The starting design is a 64-residue minibinder whose two helices lie against a mostly helical surface of an HNH endonuclease family protein from Streptococcus suis. All structures and outcomes here are computed rather than measured, so real binding may differ.

Target sequence: MNDIFNYAFNFIDYVLWKNQNNLQEYFFDSRNFRFTYRRSVEHWYPQNPNFEDSGMLRMSDSLLHSFGNLCIITDSQNSKFGNSRPQAKYSQWEKIFGNQSLKLQWMAKLTGNSDDNWNSEVIRGHEDKILTLVKEFFESTKNI

Starting binder: SQEKRDPMAFVAFMITMAKKELRRLRRIQAEAGNGGSEKTKALIEKAEKLLKLLQEGQEILSQN

Predicted starting complex, target first:
Amino acid sequence: MNDIFNYAFNFIDYVLWKNQNNLQEYFFDSRNFRFTYRRSVEHWYPQNPNFEDSGMLRMSDSLLHSFGNLCIITDSQNSKFGNSRPQAKYSQWEKIFGNQSLKLQWMAKLTGNSDDNWNSEVIRGHEDKILTLVKEFFESTKNI
Amino acid sequence: SQEKRDPMAFVAFMITMAKKELRRLRRIQAEAGNGGSEKTKALIEKAEKLLKLLQEGQEILSQN
């Protein structure tokens, strides 16, 4: 029924939430985060950028579909984002981020007010940090 | 959440699902005839990274 990546991204948010005291600077609001049903995998950099957003090039499939460019959102939130560019999604943060995925908040914070901040180096760095945090979670769970 | 109550069972479940997705994607890639699409290759890469992470987690958890 559920896609494996729905489980993976919800698990990642659990890991981030569990470690939130050490990650406070990466989130807008982790204290109001609630585990709610989220099943829509979102491409922060869109797969098919709007042609009228001139200058936005398609990213490689490797970057587009990487853990660095993906997060999970509700179906309602997916309808509101569409294929918007990262800066446009960021600009809505006060209306959407309070009870949203912690990974989404982190990606928005890395983007800030400029699409240029969301580039291949930042995406790969974010991916590496996420995977490292999950591995560290397994290590800490083993020792308890 | 399920991972909080029984992390080994959760990881095993996830490994099973990741392997199923990899088999599906690899079949699609093989049937394409010319090495498949770049999108399918990217999806395989992502699923492989997930599976590797989960298998490492399973090994870590099993050391207790």

The binder's first helix covers target Ile4, Tyr7, Ala8 and Phe11. Its second helix runs from target Asp61 and His65, across Phe5 and Phe67, to Phe138 and Lys142. Each variant is made from the best design so far and compared with it, and mutations are always in the binder.

Q: Binder Phe10 rests on target Phe11, while binder Lys39 lies against target His65 and makes a backbone hydrogen bond to Asp61. Could F10Q with K39E boost affinity for the target?

A: Yes, the pair is predicted to boost binding, and both mutations are carried forward. The contacts at both positions persist, and Glu39 adds a hydrogen bond to target His65. That bond may help, but this variant cannot separate the two mutations.

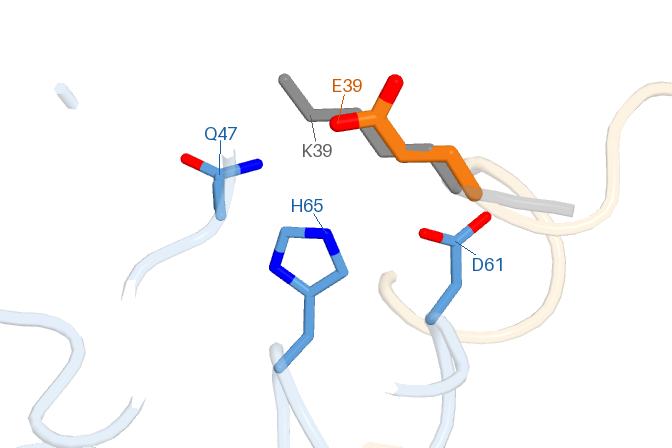
K39E beside target Gln47, Asp61 and His65, with the old side chain gray, the new one orange and target residues blue. The close-ups each come from a single predicted structure, whose polar contacts are dashed; the text goes by what most predictions agree on, which may be fewer bonds.

Q: Binder Lys46 touches target Phe5, Phe67 and Leu70. Is K46A likely to harm binding?

A: No, it is predicted to be neutral, and it is not kept. Ala46 reaches only target Phe5. Perhaps the lost packing is offset by removing a charge from hydrophobic surroundings.

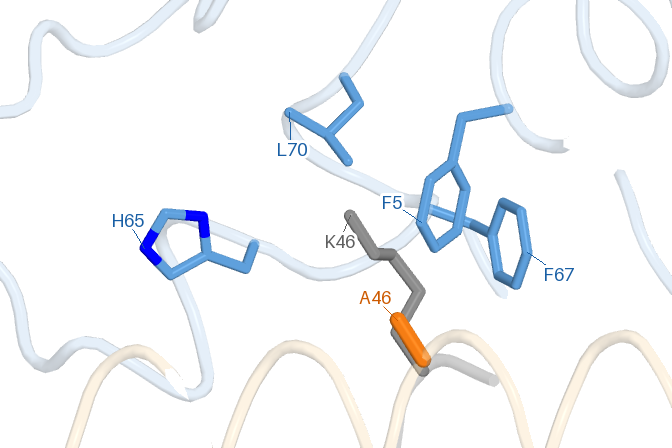
K46A with target Phe5, His65, Phe67 and Leu70.

Q: In the second helix, binder Glu38 grazes target Asp61 and binder Gly57 just reaches target Phe138. Does E38K with G57L impair binding?

A: Yes, predicted binding is severely impaired, and both are dropped. The binder cannot be placed reliably, so its contacts are unknown. Leucine may crowd target Phe138, though either mutation could be responsible.

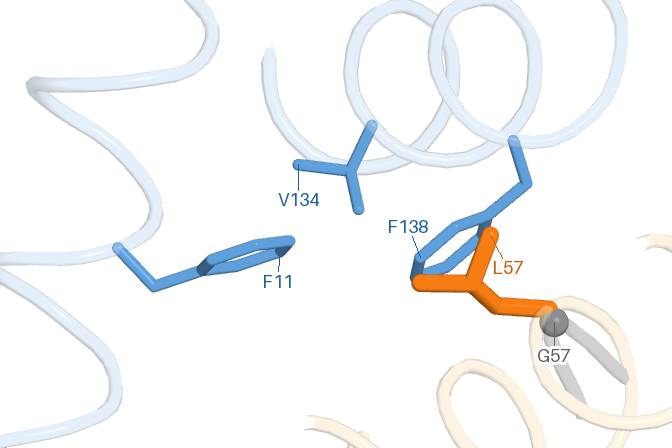
G57L laid onto the earlier design's pose, near target Phe11, Val134 and Phe138.

Q: Binder Ala47 makes only light contact with target Phe5. Could A47M strengthen binding?

A: No, binding is expected to fall sharply, so alanine stays. No dependable bound arrangement emerges. Methionine's long side chain may fit poorly here, but there are no contacts to confirm this.

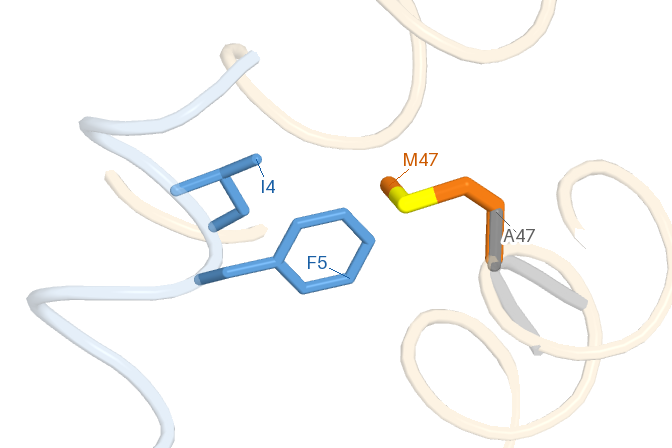
A47M next to target Ile4 and Phe5.

Q: Asn64, at the binder's C-terminal tip, has no consistent partner on the target in the best design so far. Is N64Y likely to be harmful?

A: Yes, the prediction is much worse, and the mutation is discarded. Tyr64 only brushes target Lys142, which does not explain so large a loss.

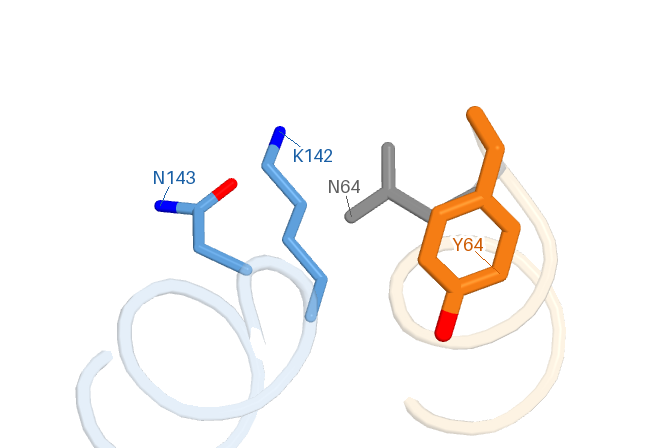
N64Y near target Lys142 and Asn143.

Q: Binder Leu50, midway along the second helix, nestles among target Ile4, Phe5, Ala8 and Phe67. Does L50M impair binding?

A: Yes, modelled binding is greatly impaired, and leucine is retained. Met50 keeps the other partners but loses target Ile4, as does binder Met14. Branched leucine probably fills this hydrophobic site better than the more flexible methionine.

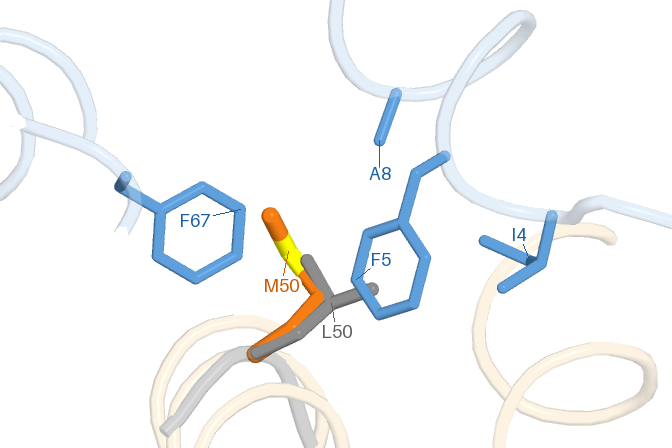
L50M among target Ile4, Phe5, Ala8 and Phe67.

Q: Binder Glu39 hydrogen-bonds to target His65 and, through the backbone, to Asp61. Could E39V raise affinity?

A: No, computed binding stays level, and glutamate remains. Val39 still leans on target His65 but makes neither hydrogen bond, suggesting that these bonds add little net benefit.

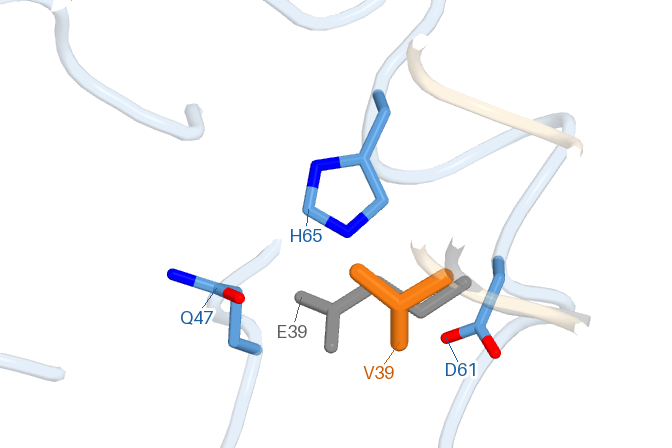
E39V with target Gln47, Asp61 and His65.

Q: Binder Glu56, on the second helix, sits just within reach of target Lys135. Is E56R likely to hurt binding?

A: Yes, it is predicted to be very harmful and is not adopted. The variant has no trustworthy placement on the target. A plausible cause is that arginine turns an attraction to target Lys135 into repulsion.

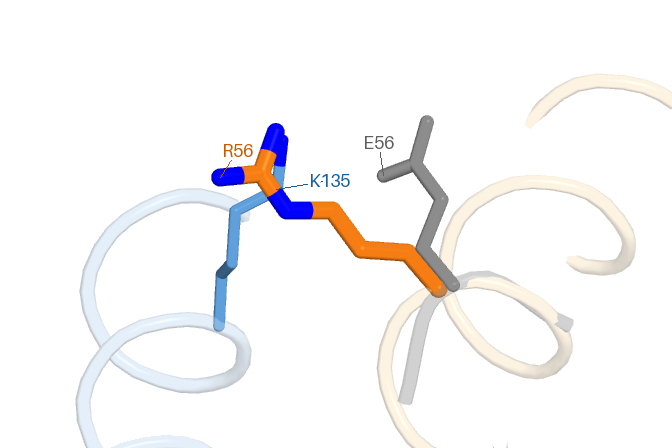
E56R laid onto the earlier design's pose, beside target Lys135.

Q: Binder Gln10 lies against target Phe11, and binder Glu38 skims target Asp61. Does Q10W with E38R impair binding?

A: Yes, expected binding is far weaker, and neither is kept. Both new residues keep the same partners, but binder Met14 loses target Phe11 and binder Glu39 loses its backbone bond to target Asp61. Bulky tryptophan may displace Met14, or arginine may unsettle its end of the second helix.

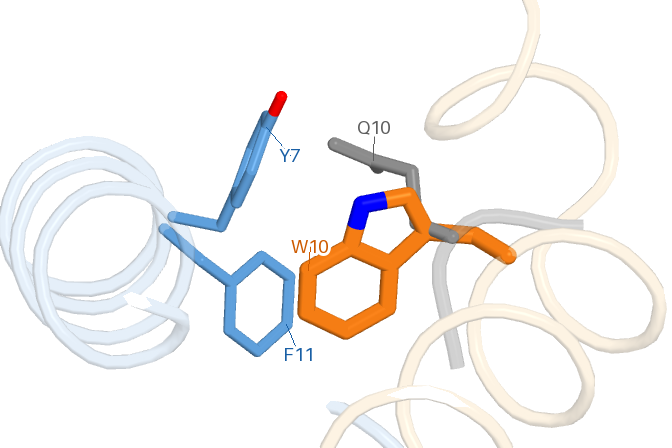
Q10W beside target Tyr7 and Phe11.

Q: Binder Glu56 still has its glancing contact with target Lys135. Could E56I boost binding?

A: No, predicted binding drops steeply, so glutamate stays. Ile56 remains near target Lys135, while binder Gln10 loses target Phe11 and binder Met14 loses target Ala8. Together with E56R, this suggests that negative charge matters here even without close packing.

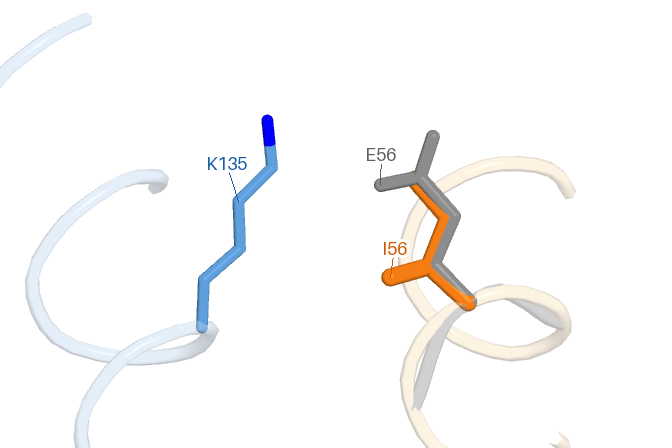
E56I beside target Lys135.

Q: Binder Phe13, on the first helix, rests on target Tyr7. Is F13K likely to be harmful?

A: No, the computed effect is neutral, and the best design so far stands. Lys13 makes no lasting contact with the target, so the aromatic contact appears dispensable.

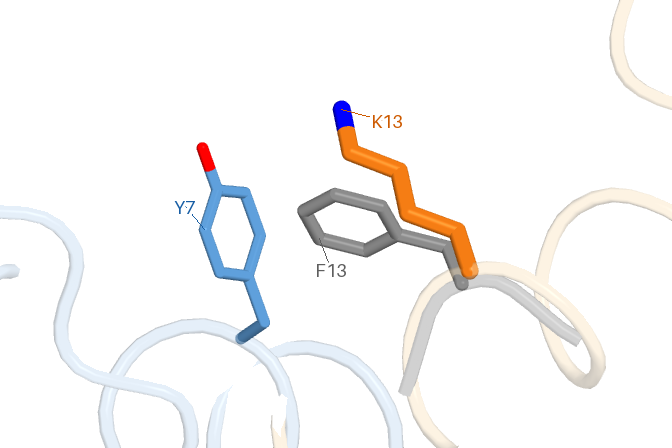
F13K near target Tyr7.

Q: Binder Lys46 lies across target Phe5, Phe67 and Leu70. Does K46L impair binding?

A: No, it improves predicted binding and is carried forward. Leu46 contacts target Phe5, His65, Ser66 and Phe67, and nearby binder Leu43 picks up target Met1. Leucine probably suits this aromatic patch by supplying the bulk that alanine lacks without lysine's charge.

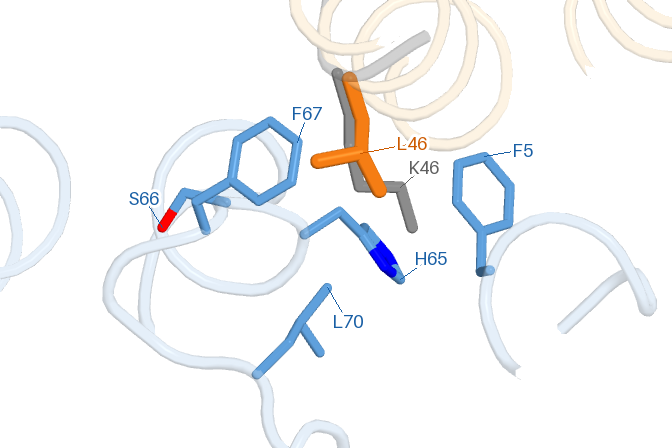
K46L with target Phe5, His65, Ser66, Phe67 and Leu70.

Q: Binder Pro7, early in the first helix, touches target Thr141. Could P7V increase affinity?

A: Yes, binding is expected to increase, and the mutation joins the best design so far. Val7 keeps target Thr141 and adds Phe11 and Phe137. Binder Ser1 gains a hydrogen bond to the backbone of target Ile144, and binder Glu3 gains one to target Tyr14. Valine likely fits the aromatic surface better, and removing proline may let the binder's N-terminus settle closer.

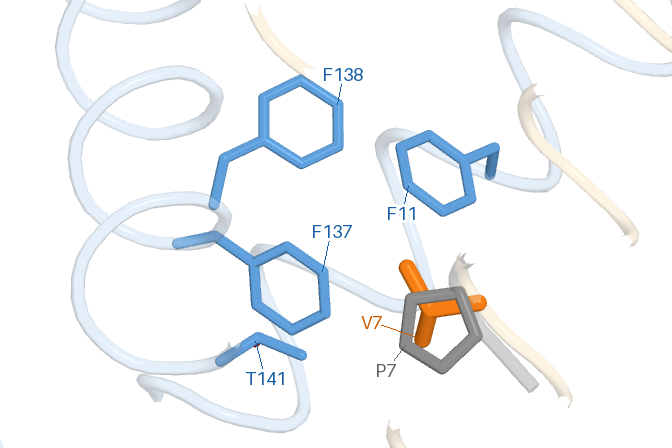
P7V among target Phe11, Phe137, Phe138 and Thr141.

Q: Binder Lys49 touches target Phe67 and forms a salt bridge with Glu127, close to the target's positive Arg124. Is K49R likely to harm binding?

A: No, it is modelled as neutral, and lysine stays. Arg49 loses target Phe67 but keeps both the salt bridge and the like-charged neighbor, so the electrostatic balance probably changes little.

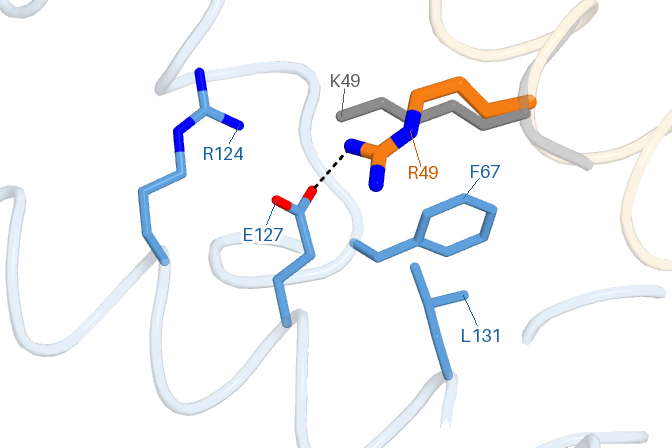
K49R with target Phe67, Arg124, Glu127 and Leu131.

Q: Binder Ala47 now sits against target Phe5, and binder Glu56 forms a salt bridge with target Lys135. Does A47L with E56D impair binding?

A: No, predicted binding is left intact, though the pair is not adopted. Leu47 reaches target Ile4 as well as Phe5, while Asp56 loses the salt bridge. Binder Leu43 also loses target Met1, and binder Leu50 loses target Phe5. Gains and losses may cancel, or aspartate's charge may suffice at a distance. Position 47 can evidently hold a larger residue in this setting, so size alone may not explain A47M.

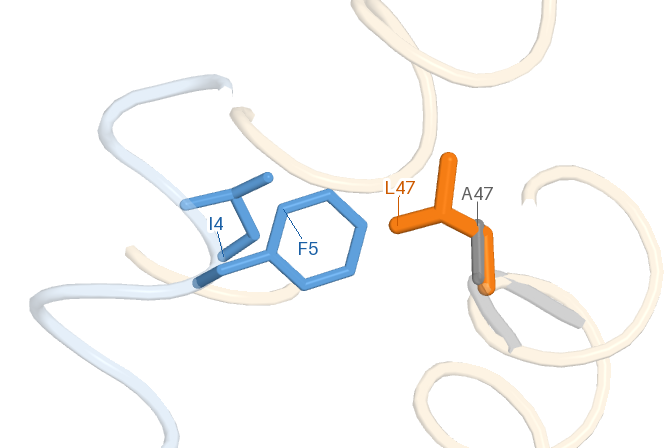
A47L next to target Ile4 and Phe5.

Q: Binder Glu39 now hydrogen-bonds to target Gln47, alongside its contacts with Asp61 and His65. Could E39K boost binding?

A: No, binding is predicted to stay level, and glutamate is retained. Lys39 loses only the bond to target Gln47. This reversal hints that F10Q mattered more in the first variant, although the surrounding design has since changed.

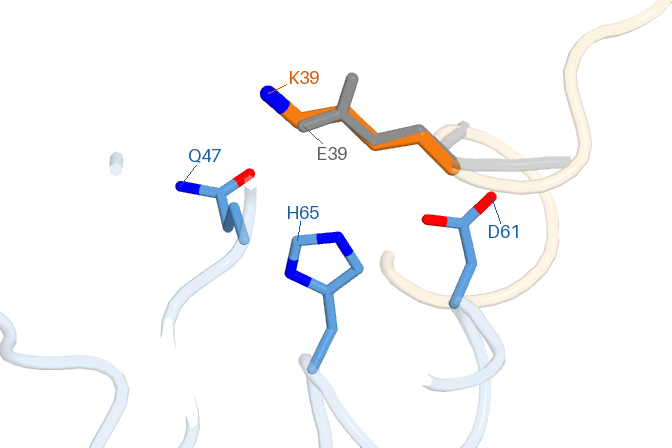
E39K with target Gln47, Asp61 and His65.

The best design overall carries P7V, F10Q, K39E and K46L. It is predicted to bind far better than the starting design, and its interface is modelled with confidence.

Final binder: SQEKRDVMAQVAFMITMAKKELRRLRRIQAEAGNGGSEETKALIELAEKLLKLLQEGQEILSQN

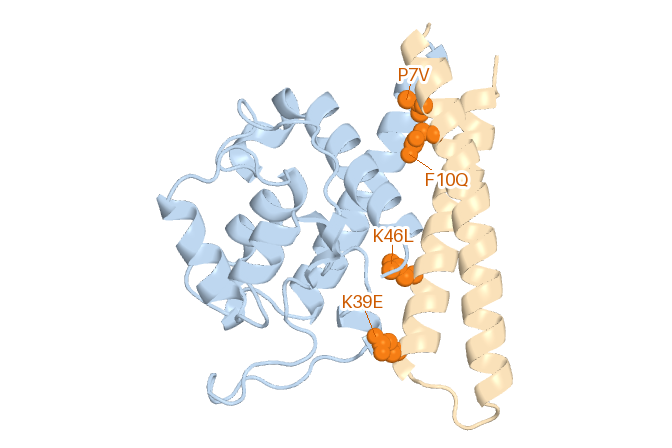
The final complex, with the target pale blue, the binder pale orange and the side chains changed from the start as orange spheres.

For this target, the predictions favor branched hydrophobic side chains on two aromatic patches. Binder Leu46 and Leu50 cover target Phe5 and Phe67, while binder Val7 meets target Phe11 and Phe137. Binder Met14, Leu53, Ile60 and Leu61 extend the hydrophobic contact, though none is tested by mutation.

Around that core, the predictions favor an acidic residue at binder position 56, near target Lys135, and accept lysine or arginine at 49, near target Glu127. Glutamine serves at binder position 10, and positions 13 and 39 tolerate the changes tried. The predictions argue against methionine at 47 or 50, arginine or isoleucine at 56, and tyrosine at 64. They also disfavor a positive residue at 38 combined with leucine at 57 or tryptophan at 10, without showing which mutation does the harm.